The binder, a 90-residue helical miniprotein, covered a pair of strands and the neighboring loops of a bacterial CDGSH iron-sulfur domain-containing protein. All structures and outcomes here were computed, and none was checked by experiment.

Target: MADPKIAEKRPAVMDLPAGTHAWCACGESKNQPFCDGAHKSTPFRPFIFTTDEPKKVALCQCKRTGGVPFCDGAHKEL

Starting binder: SMSKKEERRLARIMYRILVRLLRRDKRRRIRKTRRKIRKARGKDPKLLRKLLKKEREVHARHRHVRRVVYRLMKKGKFKELMFIYKILFQ

Predicted complex (target, then binder):
Amino acid sequence: MADPKIAEKRPAVMDLPAGTHAWCACGESKNQPFCDGAHKSTPFRPFIFTTDEPKKVALCQCKRTGGVPFCDGAHKEL
Amino acid sequence: SMSKKEERRLARIMYRILVRLLRRDKRRRIRKTRRKIRKARGKDPKLLRKLLKKEREVHARHRHVRRVVYRLMKKGKFKELMFIYKILFQ
Repeated sequence: MADPKIAEKRPAVMDLPAGTHAWCACGESKNQPFCDGAHKSTPFRPFIFTTDEPKKVALCQCKRTGGVPFCDGAHKEL
Repeated sequence: SMSKKEERRLARIMYRILVRLLRRDKRRRIRKTRRKIRKARGKDPKLLRKLLKKEREVHARHRHVRRVVYRLMKKGKFKELMFIYKILFQ
């Protein structure tokens, strides 16, 4: 069973606006950490989530987190 | 631009479409995972544990996205439902 592509070995730290977001799970998006549709040729699907207000987040880009979509430190073991 | 009433109506329609597509996608993924479980059983215990976890994750991811689309439908968020449809299924 193939693992997703490691896009970056560190999280994307940002101020995330309120709204609906699609986190890239396959690692192939050219708009990391977010989905751009590249997953459609893979067995992976983006993780859809919403935020009610702007907040500062650390989104996983190594695609190994156990706390999808947020960084849990897994990138440090790569 | 669309009236508030029309947006709510379209959100309900899009919700029904999304639920059908999400259920079909989940069933397909569960079938694929269960075939792999049958092949791994009694042969590769590490792979079997990984596949059983994957099966649970497919169910959990489905429940999660179902809650998201339901809440958006209740709020009349047609454009956000269309975004989800495009990213997942178009």

Each candidate was compared with the baseline, the best design up to that point. Substitutions always refer to the binder.

## Candidate 1: R29W, I87V

R29, in helix 1, hydrogen-bonded to the target's P43 backbone and lay against the like-charged R45. I87, in helix 3, touched target A22, C35 and H39. Predicted binding was unchanged, and the baseline stayed. W29 packed on P43 and R45, and V87 on A22 and P46, perhaps offsetting the lost hydrogen bonds.

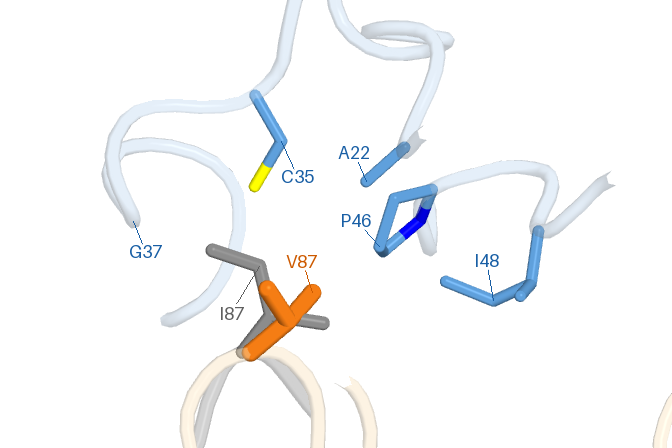
I87V near target A22, C35 and P46, with the old side chain gray, the new one orange and target residues blue. Each close-up shows one of several predicted models, with close polar atoms joined by dashes; some don't hold up in repeat predictions, and the text doesn't count them.

## Candidate 2: R29Q, F83Q

R29 was replaced along with F83, which rested on target T20 and A22. The calculation disfavored the pair. Q29 still met R45, but Q83 only grazed T20, and binder E80 lost part of its hold there. Removing the aromatic cover from this strand probably contributed.

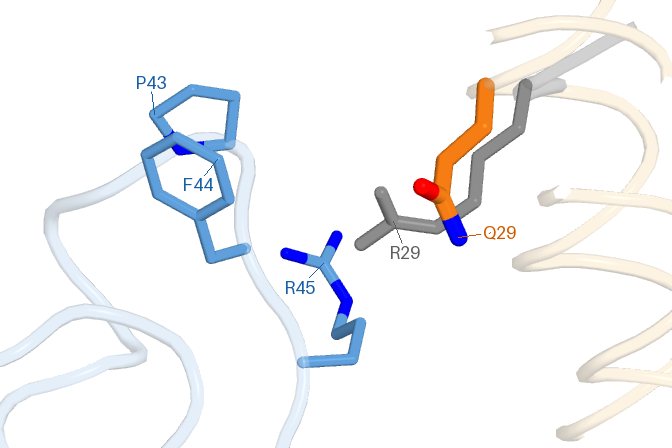
R29Q beside target P43, F44 and R45.

## Candidate 3: K50T, L88F

K50, in helix 2, lay against target M1, and L88 against P46. Predicted affinity decreased sharply. T50 made no lasting contact, while F88 spread over target R45, P46 and I48. The ring may have fitted poorly, or the shorter threonine may have been costly.

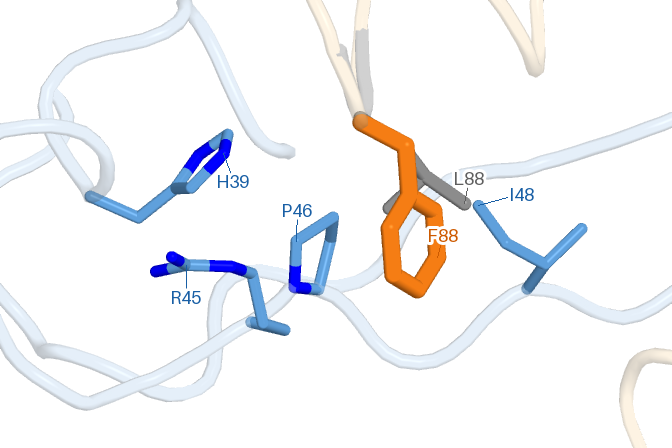
L88F among target R45, P46 and I48.

## Candidate 4: K54L, R61S

In helix 2, K54 had no stable partner and R61 packed on target F47. Predicted binding improved, and this became the baseline. S61 made no persistent contact, but L54 and binder L47 both reached target M1. A nonpolar patch around the methionine may explain the gain, although neither substitution was tested alone.

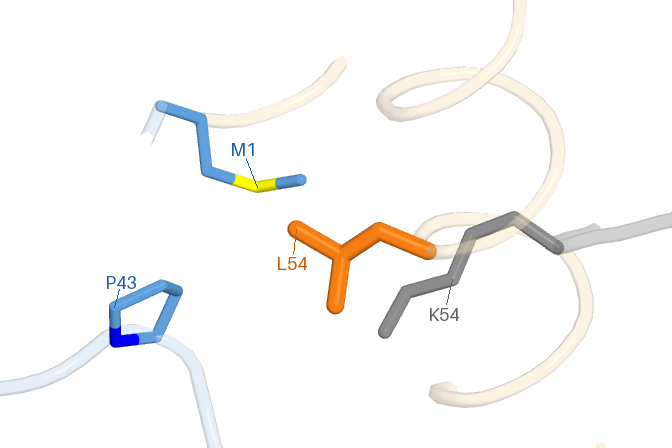
K54L near target M1 and P43.

## Candidate 5: H64M, F89Y

H64 packed on target F47 and hydrogen-bonded to the I48 backbone, whereas F89 only brushed K40. The pair was computed to be highly unfavorable. Y89 remained peripheral. M64 kept the packing but lost the hydrogen bond, possibly leaving a polar group on the strand unsatisfied.

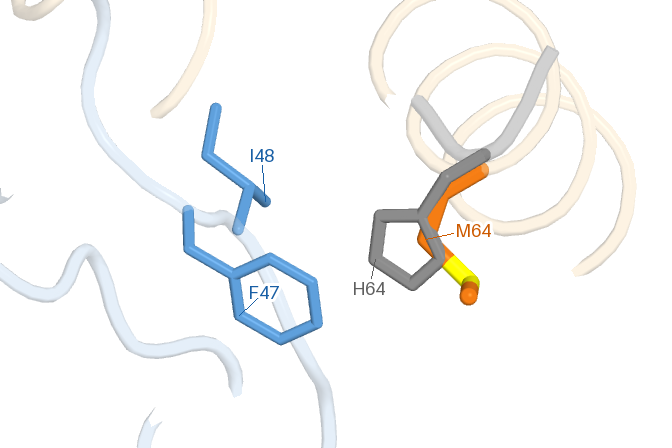
H64M beside target F47 and I48.

## Candidate 6: R29W, I87Y

R29 contacted target P43 and R45, and I87 now rested on C35. Predicted binding was greatly reduced. W29 moved to target S41, T42 and P43, Y87 reached C35, D36 and H39, and binder L47 and L54 left M1. Since R29W had been tolerated in candidate 1, the bulky tyrosine was the likelier cause.

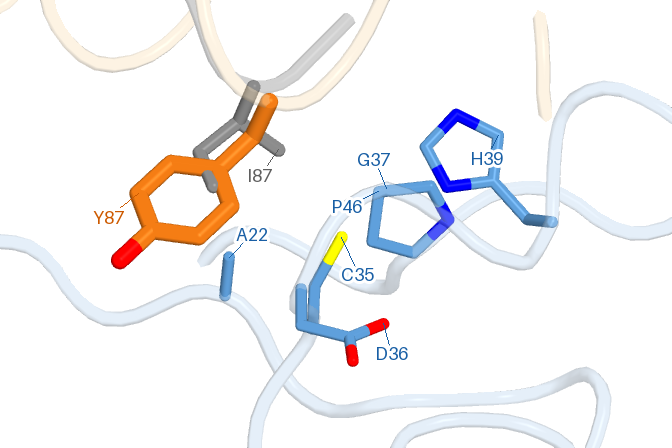
I87Y near target C35, D36 and H39.

## Candidate 7: L88R, F89W

L88 sat on target P46, with F89 at the fringe near K40. These substitutions were predicted to be very harmful, and no reliable binding arrangement emerged. Arginine may have been ill suited to a nonpolar contact close to the positive R45, though tryptophan's bulk could also have mattered.

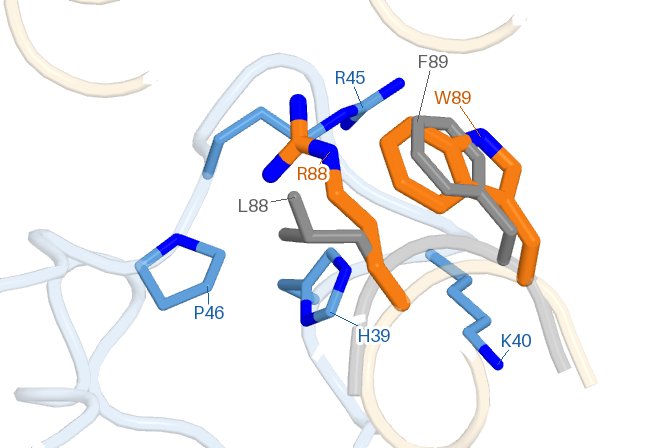
L88R and F89W, overlaid on the baseline pose, near target K40, R45 and P46.

## Candidate 8: E80Y, I87Y

E80 hydrogen-bonded to both the side chain and backbone of target T20, and I87 touched C35. The calculation strongly disfavored this candidate and could not place it with confidence. Two large rings may have crowded helix 3 against the target.

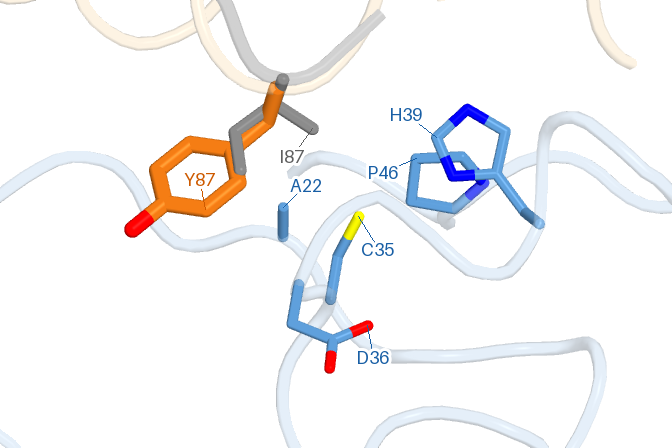
I87Y with target A22, C35 and H39.

## Candidate 9: R29D, L88E

R29 lay beside target R45, and L88 on P46. Predicted affinity fell steeply. Both new acids formed salt bridges with R45, but binder L47 and L54 left M1, and E80 lost its bond to the T20 backbone. Charge pairing apparently could not repay those losses or the cost of placing glutamate on nonpolar P46 and I48.

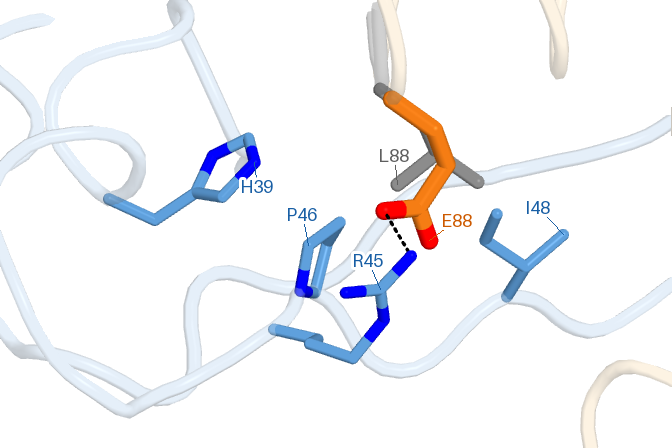
L88E beside target R45, P46 and I48.

## Candidate 10: K75Q, F83Y

K75 formed a salt bridge with target D52, and F83 covered T20, H21 and A22. The pair was predicted to be harmless but brought no gain, so the baseline stayed. Q75 gave up the bridge, suggesting it was dispensable, while Y83 kept an aromatic ring on T20 and A22.

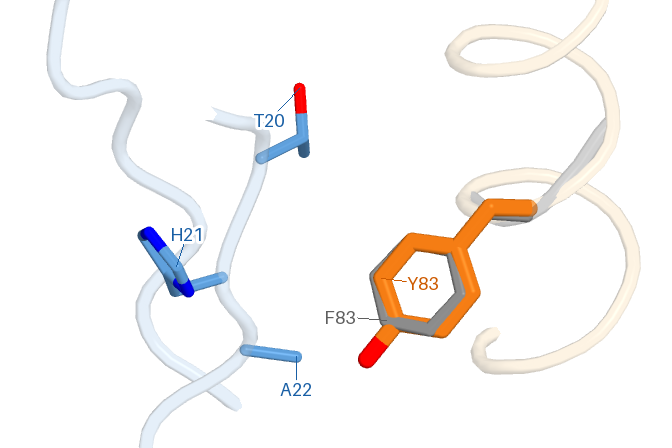
F83Y over target T20, H21 and A22.

## Candidate 11: H64E, V68H

H64 engaged target F47 and I48, while V68 skimmed I48 and T50. The result was computed to be very unfavorable. H68 packed along I48, F49 and T50 and hydrogen-bonded to T50, but E64 disengaged. As in candidate 5, losing the bond to the I48 backbone was a plausible cause.

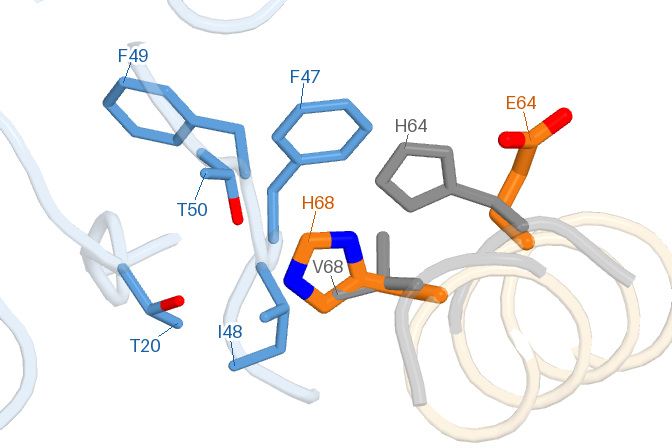
V68H and H64E along target F47, I48, F49 and T50.

## Candidate 12: R29M, L72Y

R29 met target P43 and R45, and L72 lightly touched T20 and T50. Predicted binding dropped markedly. M29 retained only P43, and Y72 hydrogen-bonded to both threonines. Binder L47 and L54 again left M1, so the new bonds may have come at the expense of the overall fit.

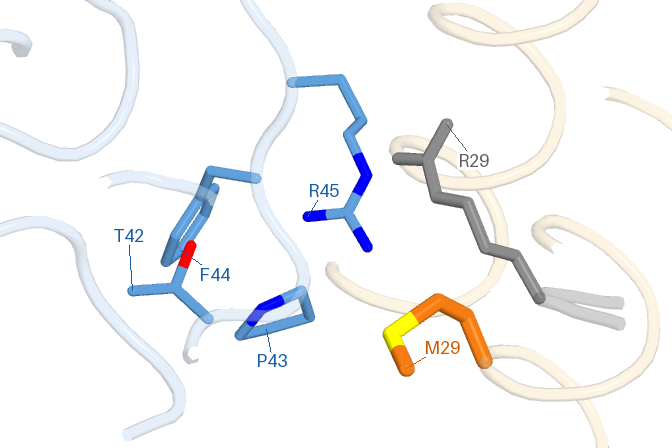
R29M near target P43 and R45.

## Candidate 13: K50H, F89M

K50 packed on target M1 and paired with D3, while F89 hardly reached K40. The calculation weighed heavily against the pair. H50 kept M1, and the M89 backbone bonded to K40, but the D3 salt bridge vanished and binder L88 left P46. Either loss could have contributed.

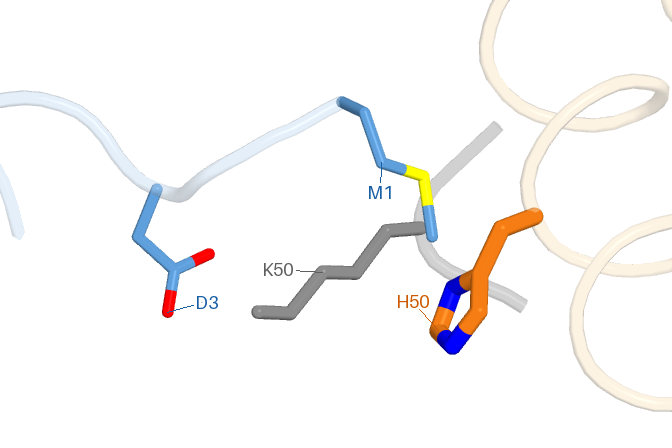
K50H near target M1 and D3.

## Candidate 14: L47F, F83W

L47 touched target M1, and F83 lay across T20, H21 and A22. Predicted affinity decreased. F47 lost the methionine. W83 kept all three partners, but binder E80 loosened on T20, perhaps displaced by the larger ring.

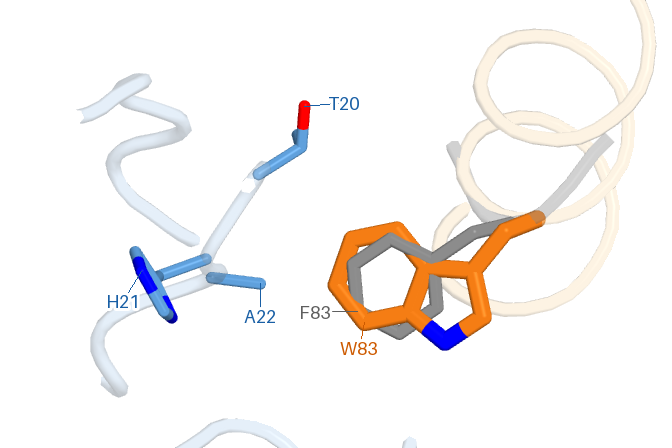
F83W over target T20, H21 and A22.

## Candidate 15: D25E, H64Q

D25 paired with target R45, and H64 engaged F47 and the I48 backbone. Predicted binding stayed level, and the baseline was retained. E25 preserved the salt bridge, and Q64 both the packing and the hydrogen bond. Unlike methionine or glutamate, glutamine can donate a side-chain hydrogen bond, which probably let it stand in for histidine.

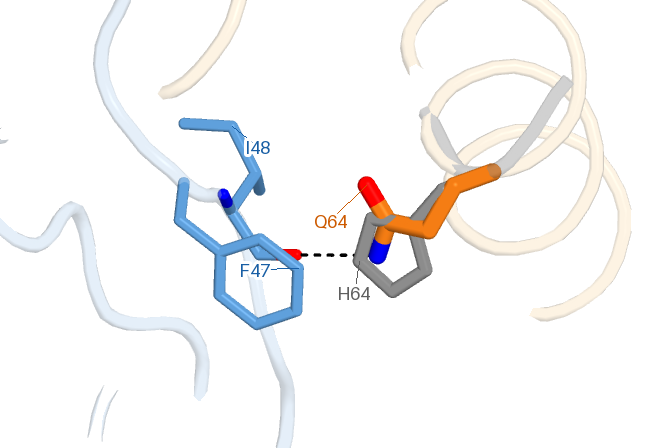
H64Q beside target F47 and I48.

## Candidate 16: E80Y, I84N

E80 bonded to target T20, and I84 packed between T20 and I48. The substitutions were predicted to be severely harmful, leaving no dependable model of the complex. Tyrosine removed a carboxylate and asparagine made a nonpolar contact polar, and either could have undermined helix 3.

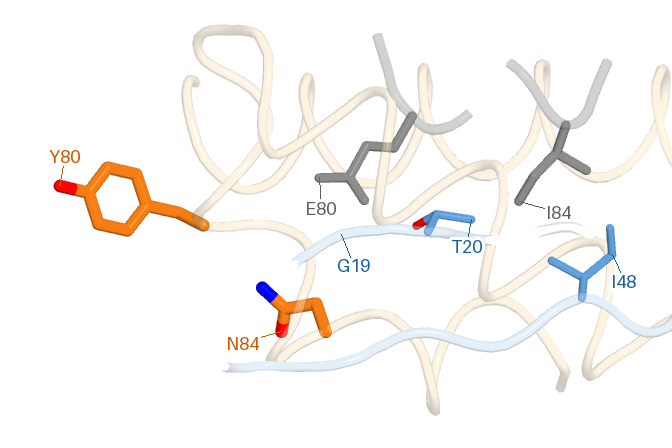
E80Y and I84N, overlaid on the baseline pose, near target G19, T20 and I48.

## Candidate 17: S61N, E80D

S61 had no regular partner, and E80 bonded to the side chain and backbone of target T20. The calculation favored this candidate, which became the baseline. N61 hydrogen-bonded to the P46 backbone, D80 kept the T20 side-chain bond, and binder L54 gained F44. The added backbone bond may have helped, but the two substitutions could not be separated.

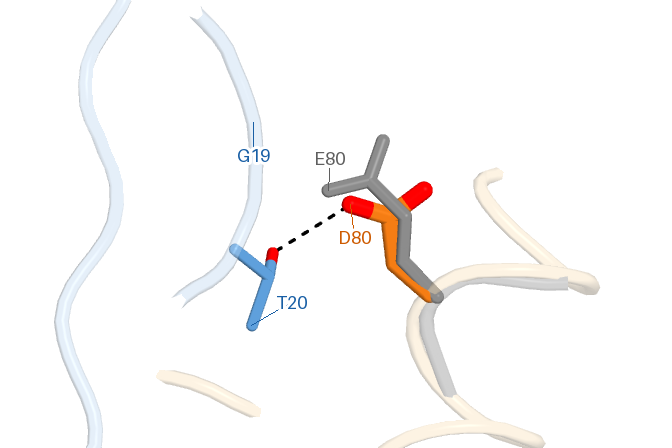
E80D beside target G19 and T20.

## Candidate 18: K36E, V65T

K36 made no sustained target contact, and V65 packed on target I48. The pair was computed to be neutral and was not kept. E36 stayed unengaged, and T65 barely reached I48. Binder L47, K50 and L54 all left M1 without an evident penalty, which cautioned against explaining earlier outcomes by M1 alone.

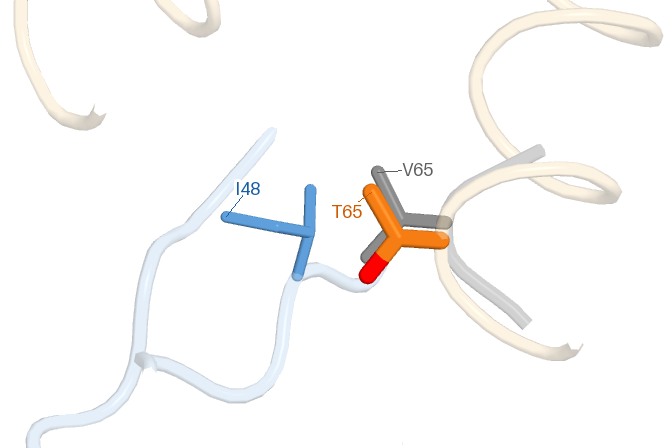
V65T next to target I48.

## What the predictions favored

Candidate 17 was the best overall. It differed from the start by K54L, R61N and E80D, and had improved predicted binding and a confidently modelled interface.

Final binder: SMSKKEERRLARIMYRILVRLLRRDKRRRIRKTRRKIRKARGKDPKLLRKLLKLEREVHANHRHVRRVVYRLMKKGKFKDLMFIYKILFQ

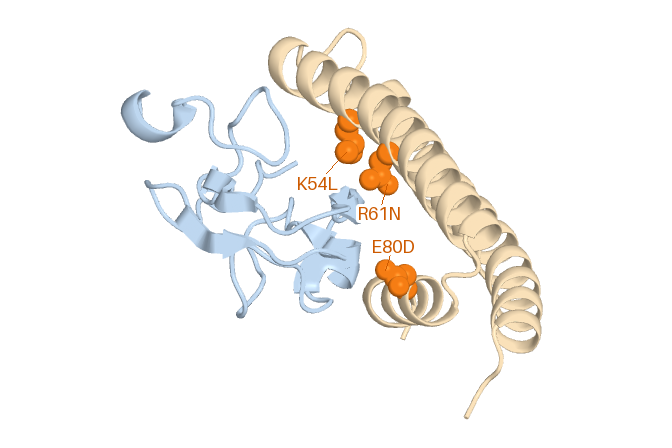
The final complex, with the target pale blue, the binder pale orange and the side chains that differ from the start as orange spheres.

Along the target's strands, the predictions favored polar anchors beside nonpolar packing. In helix 2, these anchors were asparagine at 61 for the P46 backbone and histidine or glutamine at 64 for the I48 backbone. In helix 3, they favored an acid at 80 for T20, phenylalanine or tyrosine at 83 over T20 and A22, and aliphatic residues at 84, 87 and 88 against I48, C35 and P46. At the edges, the best design had leucine at 54 against target M1, P43 and F44, lysine at 50 for D3, and an acid at 25 for R45, while the bridge to D52 appeared expendable.

The predictions argued against tyrosine at 80 or 87, glutamine or tryptophan at 83, aromatic or charged residues at 88, and losing the hydrogen bond at 64. Every candidate altering K50 or F89 was also strongly disfavored. Because substitutions came in pairs, these individual preferences remained inferences, but new salt bridges or hydrogen bonds repeatedly failed to raise predicted affinity when established contacts were disturbed.